# Designing a minibinder against cobyric acid synthase

A helix-borne tryptophan marks this site on the cobBQ-type GATase domain of cobyric acid synthase from Chlorobaculum tepidum. Around it lie a methionine, a threonine and loops carrying aromatic and charged side chains.

Target sequence: KIGVAAIYFPHISNFTDLAPLERDPSVELHYLHRPKSLDGYKALILPGSKNVRGDLAWLETMGWRDEIEKFRKRGGIIVGLCGGYQMLGASIADPYGVEGAPGASAGLAMLPVETVLEREKALCNSVGKIAGTPFFVSGYEIHMGRTALEPGASPLLEVTERNGVATDDFDGAKSADGQVTGTYFHGFFDRPEV

Starting binder, 94 residues: SRFEELKKQATEVLLDMAEILEDNPKVRIYFDDPAIINAIIAIQQAINAKDAKALAAALKILRAKFKEIRARDDADDDDDDDDDRRRRRRRRRQ

Predicted starting complex, target first:
Amino acid sequence: KIGVAAIYFPHISNFTDLAPLERDPSVELHYLHRPKSLDGYKALILPGSKNVRGDLAWLETMGWRDEIEKFRKRGGIIVGLCGGYQMLGASIADPYGVEGAPGASAGLAMLPVETVLEREKALCNSVGKIAGTPFFVSGYEIHMGRTALEPGASPLLEVTERNGVATDDFDGAKSADGQVTGTYFHGFFDRPEV
Amino acid sequence: SRFEELKKQATEVLLDMAEILEDNPKVRIYFDDPAIINAIIAIQQAINAKDAKALAAALKILRAKFKEIRARDDADDDDDDDDDRRRRRRRRRQ
Repeated sequence: KIGVAAIYFPHISNFTDLAPLERDPSVELHYLHRPKSLDGYKALILPGSKNVRGDLAWLETMGWRDEIEKFRKRGGIIVGLCGGYQMLGASIADPYGVEGAPGASAGLAMLPVETVLEREKALCNSVGKIAGTPFFVSGYEIHMGRTALEPGASPLLEVTERNGVATDDFDGAKSADGQVTGTYFHGFFDRPEV
Repeated sequence: SRFEELKKQATEVLLDMAEILEDNPKVRIYFDDPAIINAIIAIQQAINAKDAKALAAALKILRAKFKEIRARDDADDDDDDDDDRRRRRRRRRQ
């Protein structure tokens, strides 16, 4: 079995994104409520959050950053989904107070992206290709915010369809060393290839 | 130092909050309170700025809110089920 850890944020959302991993007999998924050594795990997931800046502050104050950095240095795989993807970037701005008081927070800076939270949700049925591979995923892009890649950054997905209409766009990000990825794609884990 | 002591206290409160959430997941809805969210953000901002005064203020707010959550959790577990069940049995026997 492959050990996978997911951080249990106080405002965790979209548990269904991880359901395929919970059902997979080759995967042992553990939700972690507090910082601990990740030595027994192959991957760490930062799941979605209803209050990204609040959960990020919680994550940092509890001491998770040190454990995550140690895990990455040892070759651990880090995946951020929706709010978790936003946390992995350089910054998260909430100028409209969508999740609370307006303001901005510094992210974990493991992905070369910046996020601005917006009032309006983006919701699309989408098909994408994992960049640099022949593998496709289908699912929903659901997010309240825009995430911009820094110049020269690598997207994770080439989005080929949105709501049944062909498109030529991108979603997600991947770190230069390939150890950290993030995406807004719900259903990302539904395909065994990923 | 006072800053380092307050930082340790903030970590301890958040660990206590994580424990109650792990033991009783239904209390999660009480963490949606904007005052709790803003206090946690303010704590991290005060730690980054090494501002002991701001950290103490934010921590005071968080402690007060967590005390309210703990009281609600205790009331749900102890009073509603046992008292109602015992009162119903006593009425039925009369």

All structures and effects on binding here come from computation, not experiment. Each mutant is made from and compared with the reference, the best design so far. Mutations are always in the binder.

Initially, the binder's first helix lays Leu14 against target Trp58, Thr61 and Met62. Its second helix meets the target loop around His11, while its third sets three isoleucines and Gln44 along the target's tryptophan-bearing helix and nearby loops.

## Mutant 1

What does Glu22→Gln/Ile37→Leu/Ile40→Met/Ile41→Asp do to the starting design?

Result: Predicted affinity decreases sharply, and the reference stands. No reliable binding pose emerges. Previously, binder Glu22 formed a salt bridge with target Arg34, and the isoleucines covered target His11, Asn51, Arg53, Gly54, Ala57 and Trp58. Burying a charged aspartate in that packing is plausibly costly, but the four mutations cannot be separated.

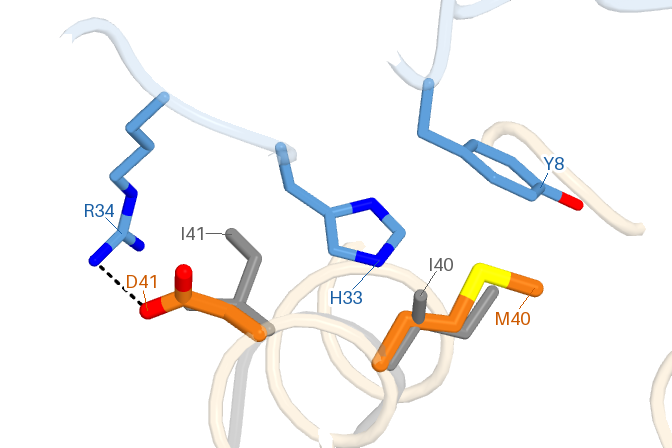
Ile40→Met/Ile41→Asp, with the old binder overlaid on the new pose, showing old side chains in gray, new ones in orange and target Tyr8, His33 and Arg34 in blue. Here and below, any dashes link polar atoms that lie close in one sampled model; the text goes by what most predictions agree on, which may be fewer bonds.

## Mutant 2

How does Glu5→Arg/Arg85→Lys compare with the reference?

Result: The predicted effect is neutral, and neither mutation is kept. Neither position touches the target steadily, before or after, which may explain why even a charge reversal is tolerated.

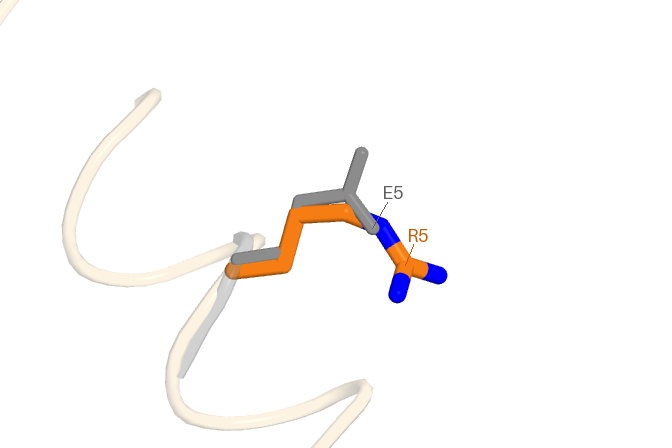
Glu5→Arg, with no target residue near enough to draw.

## Mutant 3

What follows from Arg28→Lys/Ala58→Gly?

Result: This mutant outperforms the reference in silico and replaces it. In the second helix, binder Arg28 rested against target Pro10, Ile12 and Phe15. Lysine keeps the Ile12 contact and adds a hydrogen bond to that residue's backbone, although it sits near the like charge of target Lys50. The bond may outweigh the repulsion, but binder Gly58, in the fourth helix and without steady target contact, could also contribute.

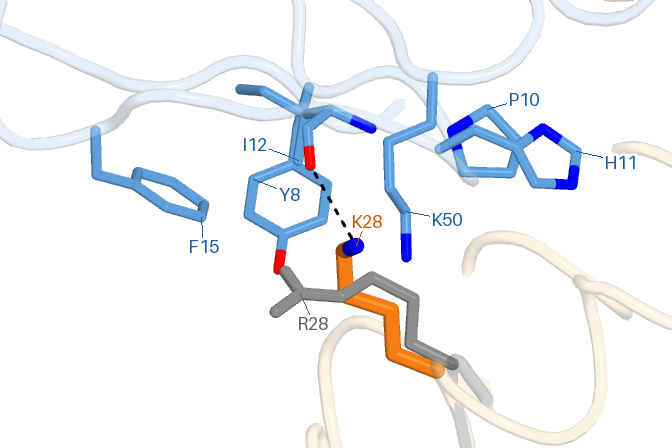
Arg28→Lys among target Tyr8, Pro10, His11, Ile12, Phe15 and Lys50.

## Mutant 4

Leu15→Phe/Ile37→Gly enlarges one side chain and removes another. What is the net effect?

Result: Predicted affinity holds about level, so the reference stays. Binder Phe15 reaches target Arg34 as well as Met62, which leucine already touched. Binder Gly37 only grazes target His11 and Asn51, where isoleucine packed. A gain at one position may offset a loss at the other.

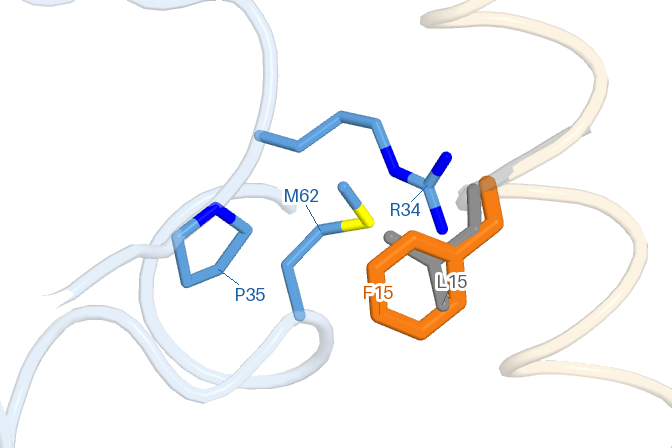
Leu15→Phe beside target Arg34, Pro35 and Met62.

## Mutant 5

How does the interaction respond to Glu22→Trp/Ile43→Thr?

Result: The modelled interaction is about as strong as before, and the pair is set aside. Binder Trp22 lies against target Tyr8, Tyr31 and His33, giving up glutamate's salt bridge with target Arg34. Binder Glu19 takes over that bridge, possibly compensating. At binder position 43, only a glancing contact with target Thr61 disappears.

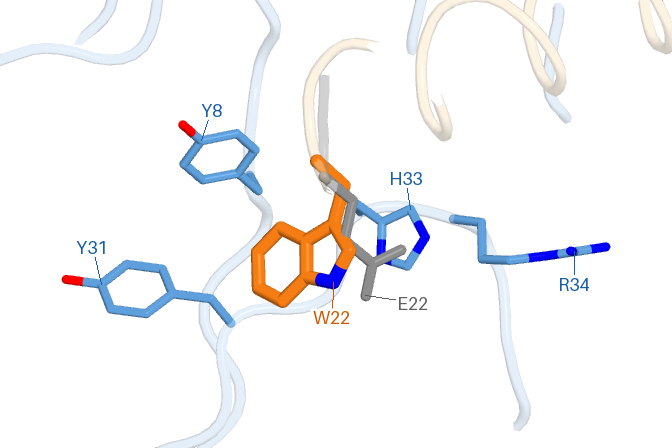
Glu22→Trp with target Tyr8, Tyr31, His33 and Arg34.

## Mutant 6

What is the effect of Thr11→Ile/Glu22→Gln, both in the first helix?

Result: The predicted effect is negative, and the reference is retained. Binder Thr11 hydrogen-bonded to the backbone of target Thr61 and leaned on Met62. Isoleucine lacks the hydroxyl and scarcely reaches either. Binder Gln22 still touches target His33 but has no charge to pair with Arg34. Either lost polar contact could account for the decline.

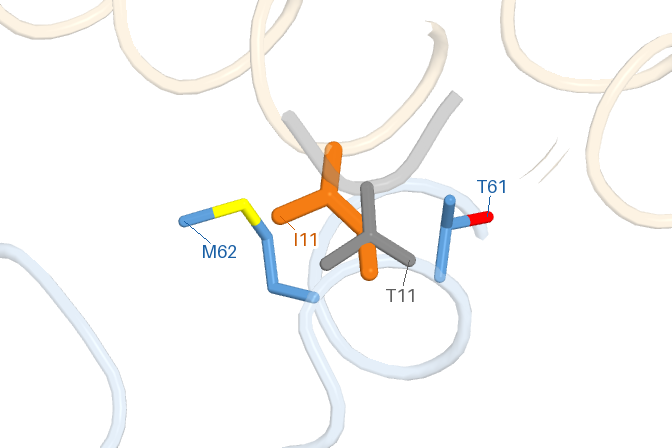
Thr11→Ile next to target Thr61 and Met62.

## Mutant 7

Where does Tyr30→Leu/Ile36→Leu leave the design?

Result: Predicted affinity increases, making this the new reference. Neither position, in the second and third helices respectively, has steady target contact before or after. Elsewhere, binder Ala18 now meets target Arg34, binder Gln44 regains a bond to the backbone of target Thr61, and binder Lys28 shifts its hydrogen bond from target Ile12 to Pro10. The salt bridge from binder Asp32 to target Lys50 is lost. The helices may settle differently, but the contacts offer no direct explanation.

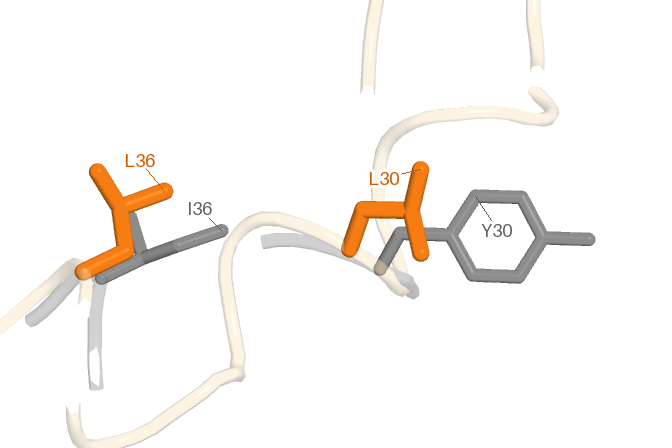
Tyr30→Leu/Ile36→Leu, with no target residue within drawing range.

## Mutant 8

What happens with Lys28→Arg/Glu68→Ile?

Result: The mutant roughly ties with the reference in silico and is not adopted. Binder Arg28 donates a hydrogen bond to the backbone of target Pro10, as lysine did, while position 68 makes no lasting contact. Lysine thus shows no clear advantage over arginine in this background.

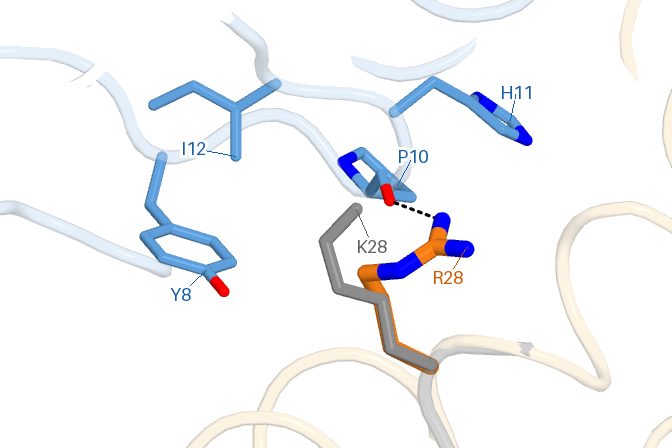
Lys28→Arg near target Tyr8, Pro10, His11 and Ile12.

## Mutant 9

How does Val13→Thr/Lys28→Gln/Gln45→Asn/Asp77→Ala fare?

Result: Predicted affinity is essentially unchanged, and so the reference remains. Binder Gln28 preserves the bond to the backbone of target Pro10 and adds one to Tyr8, suggesting that a neutral hydrogen-bond donor can serve here. Binder Gln45 had only brushed the target, and the other two positions have no steady contact.

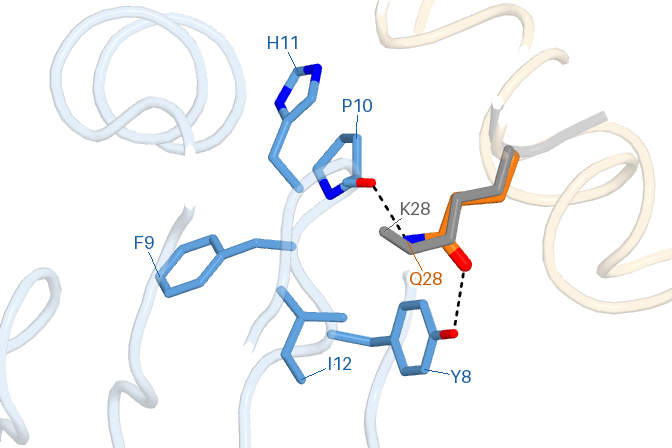
Lys28→Gln with target Tyr8, Phe9, Pro10, His11 and Ile12.

## Mutant 10

What comes of combining Glu5→Arg/Glu68→Ile?

Result: The predicted effect is negligible, and the pair is dropped. Neither position engages the target in either form. Making the binder more positive at these sites appears insufficient to matter.

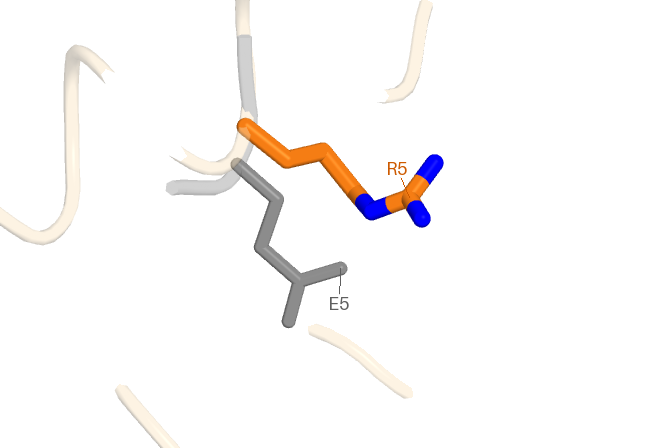
Glu5→Arg, with no target residue close enough to show.

## Mutant 11

What does Thr11→Leu/Leu14→Trp/Ala18→Thr/Glu22→Tyr do along the first helix?

Result: The modelled interaction gets far weaker, and the mutant is discarded. It has no dependable pose, so only the old contacts can guide an explanation. Binder Leu14 fitted against target Trp58, Thr61 and Met62, and binder Ala18 against target Arg34; larger side chains may crowd these spots. The hydroxyl of binder Thr11 and the charge of Glu22 also vanish, so no single mutation can be blamed.

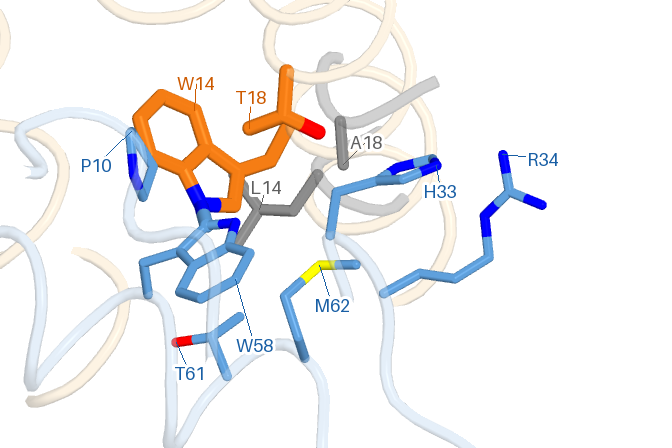
Leu14→Trp/Ala18→Thr with target Pro10, His33, Arg34, Trp58, Thr61 and Met62.

## Mutant 12

How does Ala18→Ser/Ile41→Asn compare?

Result: It underperforms in silico by a wide margin, leaving the reference in place. The binder cannot be placed with confidence. Its Ala18 had touched target Arg34, and its Ile41 had covered target Arg53 and Gly54. An arginine's hydrocarbon stem and the open surface at a glycine can both suit nonpolar partners. Mutant 1 also made position 41 polar and fared similarly, which implicates that position without isolating it.

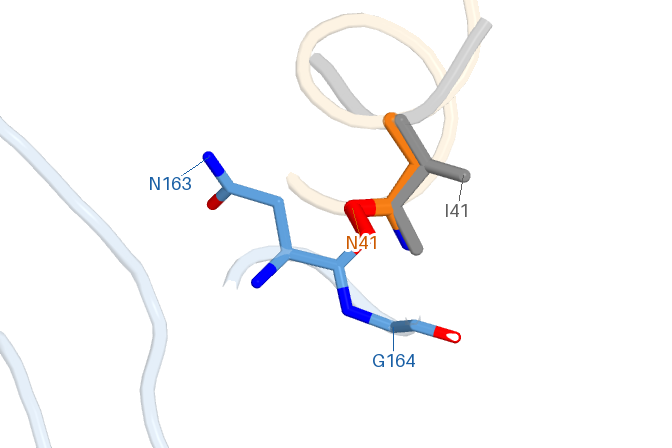
Ile41→Asn, with the old binder superimposed on the new pose and target Asn163 and Gly164 drawn.

## Mutant 13

Leu15→Tyr/Ile37→Thr introduces two hydroxyls. What is the outcome?

Result: Predicted affinity decreases, and neither mutation is carried forward. Binder Tyr15 keeps leucine's contacts with target Arg34 and Met62, reaches Pro35 and bonds to the Met62 backbone. Binder Thr37 bonds to target His11 but loses Asn51. Elsewhere, binder Thr11 and Leu21 lose packing against target Met62 and Pro10, and binder Glu22 loses its salt bridge. The new hydrogen bonds may not repay these losses and the cost of shedding water.

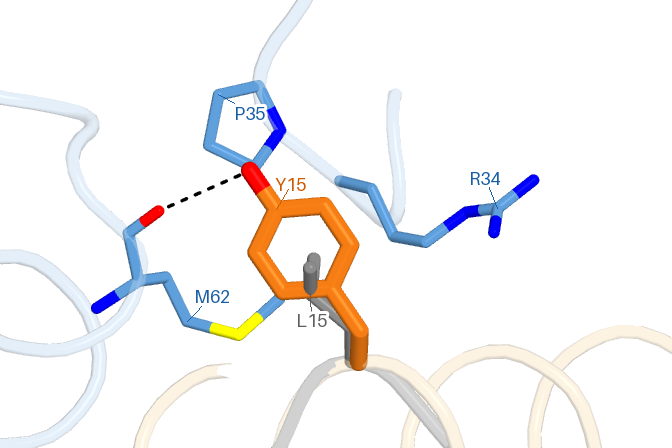
Leu15→Tyr beside target Arg34, Pro35 and Met62.

## Mutant 14

What is predicted for Phe31→Thr/Gln44→Gly?

Result: The predicted effect is strongly negative, so the reference holds. Binder Gln44 lay against target Ala57 and Glu60 and hydrogen-bonded to both the backbone and side chain of Thr61. Glycine retains only a faint touch on Thr61. Binder Thr31 keeps the main-chain bond to target His11 but loses the ring's packing against Pro10, and binder Leu21 slips off target Tyr8 and Pro10. Both truncations plausibly contribute.

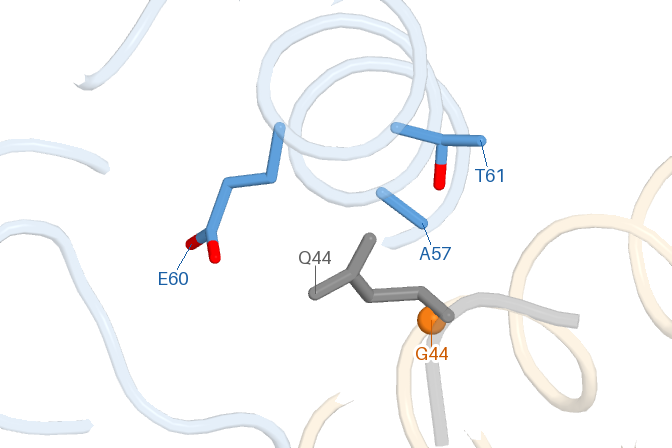
Gln44→Gly with target Ala57, Glu60 and Thr61.

## Mutant 15

How does Glu5→Arg/Phe66→Tyr/Asp79→Gly/Asp83→Pro perform?

Result: The modelled interaction gets stronger, and all four mutations are kept. None of these positions contacts the target steadily, before or after, so contacts do not explain the gain. Glu5→Arg appeared in two neutral mutants, which tentatively points to the others, in the fourth helix, a loop and the fifth helix.

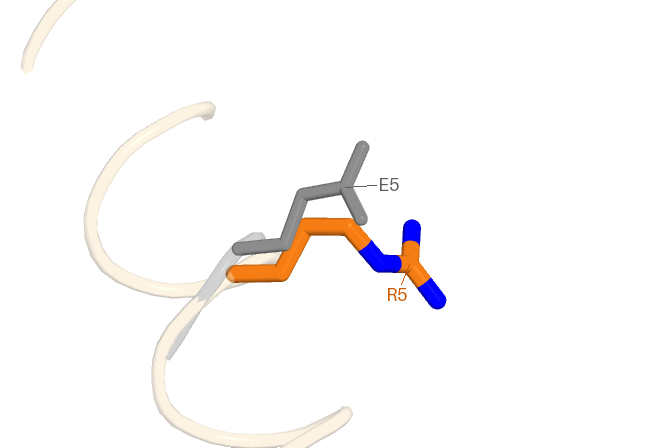
Glu5→Arg, with no target residue near enough to appear.

## What this target wants from a binder

Mutant 15 is the best design overall. It far outperforms the start in silico, has a confidently predicted interface, and carries Glu5→Arg/Arg28→Lys/Tyr30→Leu/Ile36→Leu/Ala58→Gly/Phe66→Tyr/Asp79→Gly/Asp83→Pro.

Final sequence: SRFERLKKQATEVLLDMAEILEDNPKVKILFDDPALINAIIAIQQAINAKDAKALAAGLKILRAKYKEIRARDDADDDGDDDPDRRRRRRRRRQ

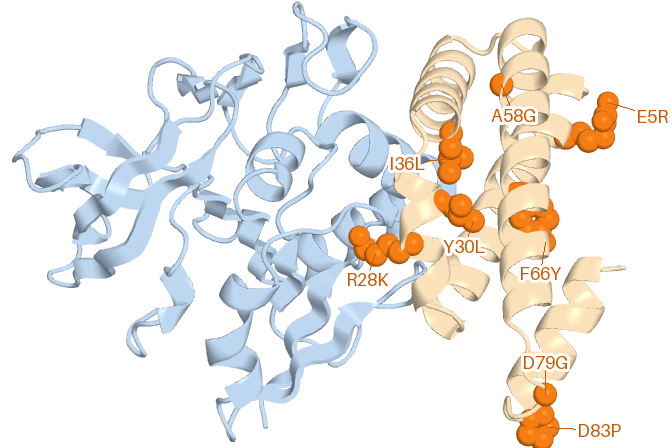
The final complex, with the target in pale blue, the binder in pale orange and side chains that differ from the start as orange spheres.

Of the retained mutations, only the one at position 28 steadily touches the target. The predictions therefore favor preserving the contact face while varying residues off it, although grouped mutations make each positional preference an inference.

They favor nonpolar packing: binder Leu14 and Ile40 around target Trp58, binder Leu15 on target Met62, binder Leu21 and Phe31 on target Pro10, and binder Ile41 over target Arg53 and Gly54. A small binder Ala18 suits target Arg34, and binder Ile37 suits target His11 and Asn51, though glycine there is tolerated alongside Leu15→Phe.

They also favor specific polar partners: binder Thr11 and Gln44 bonding to target Thr61, a donor such as lysine, arginine or glutamine at binder position 28 for the backbone of target Pro10, and a glutamate at binder position 19 or 22 near target Arg34.

The predictions disfavor combinations that make binder position 41 polar, crowd positions 14 and 18, remove the hydroxyl at 11, add hydroxyls at both 15 and 37, or shorten 31 and 44 together.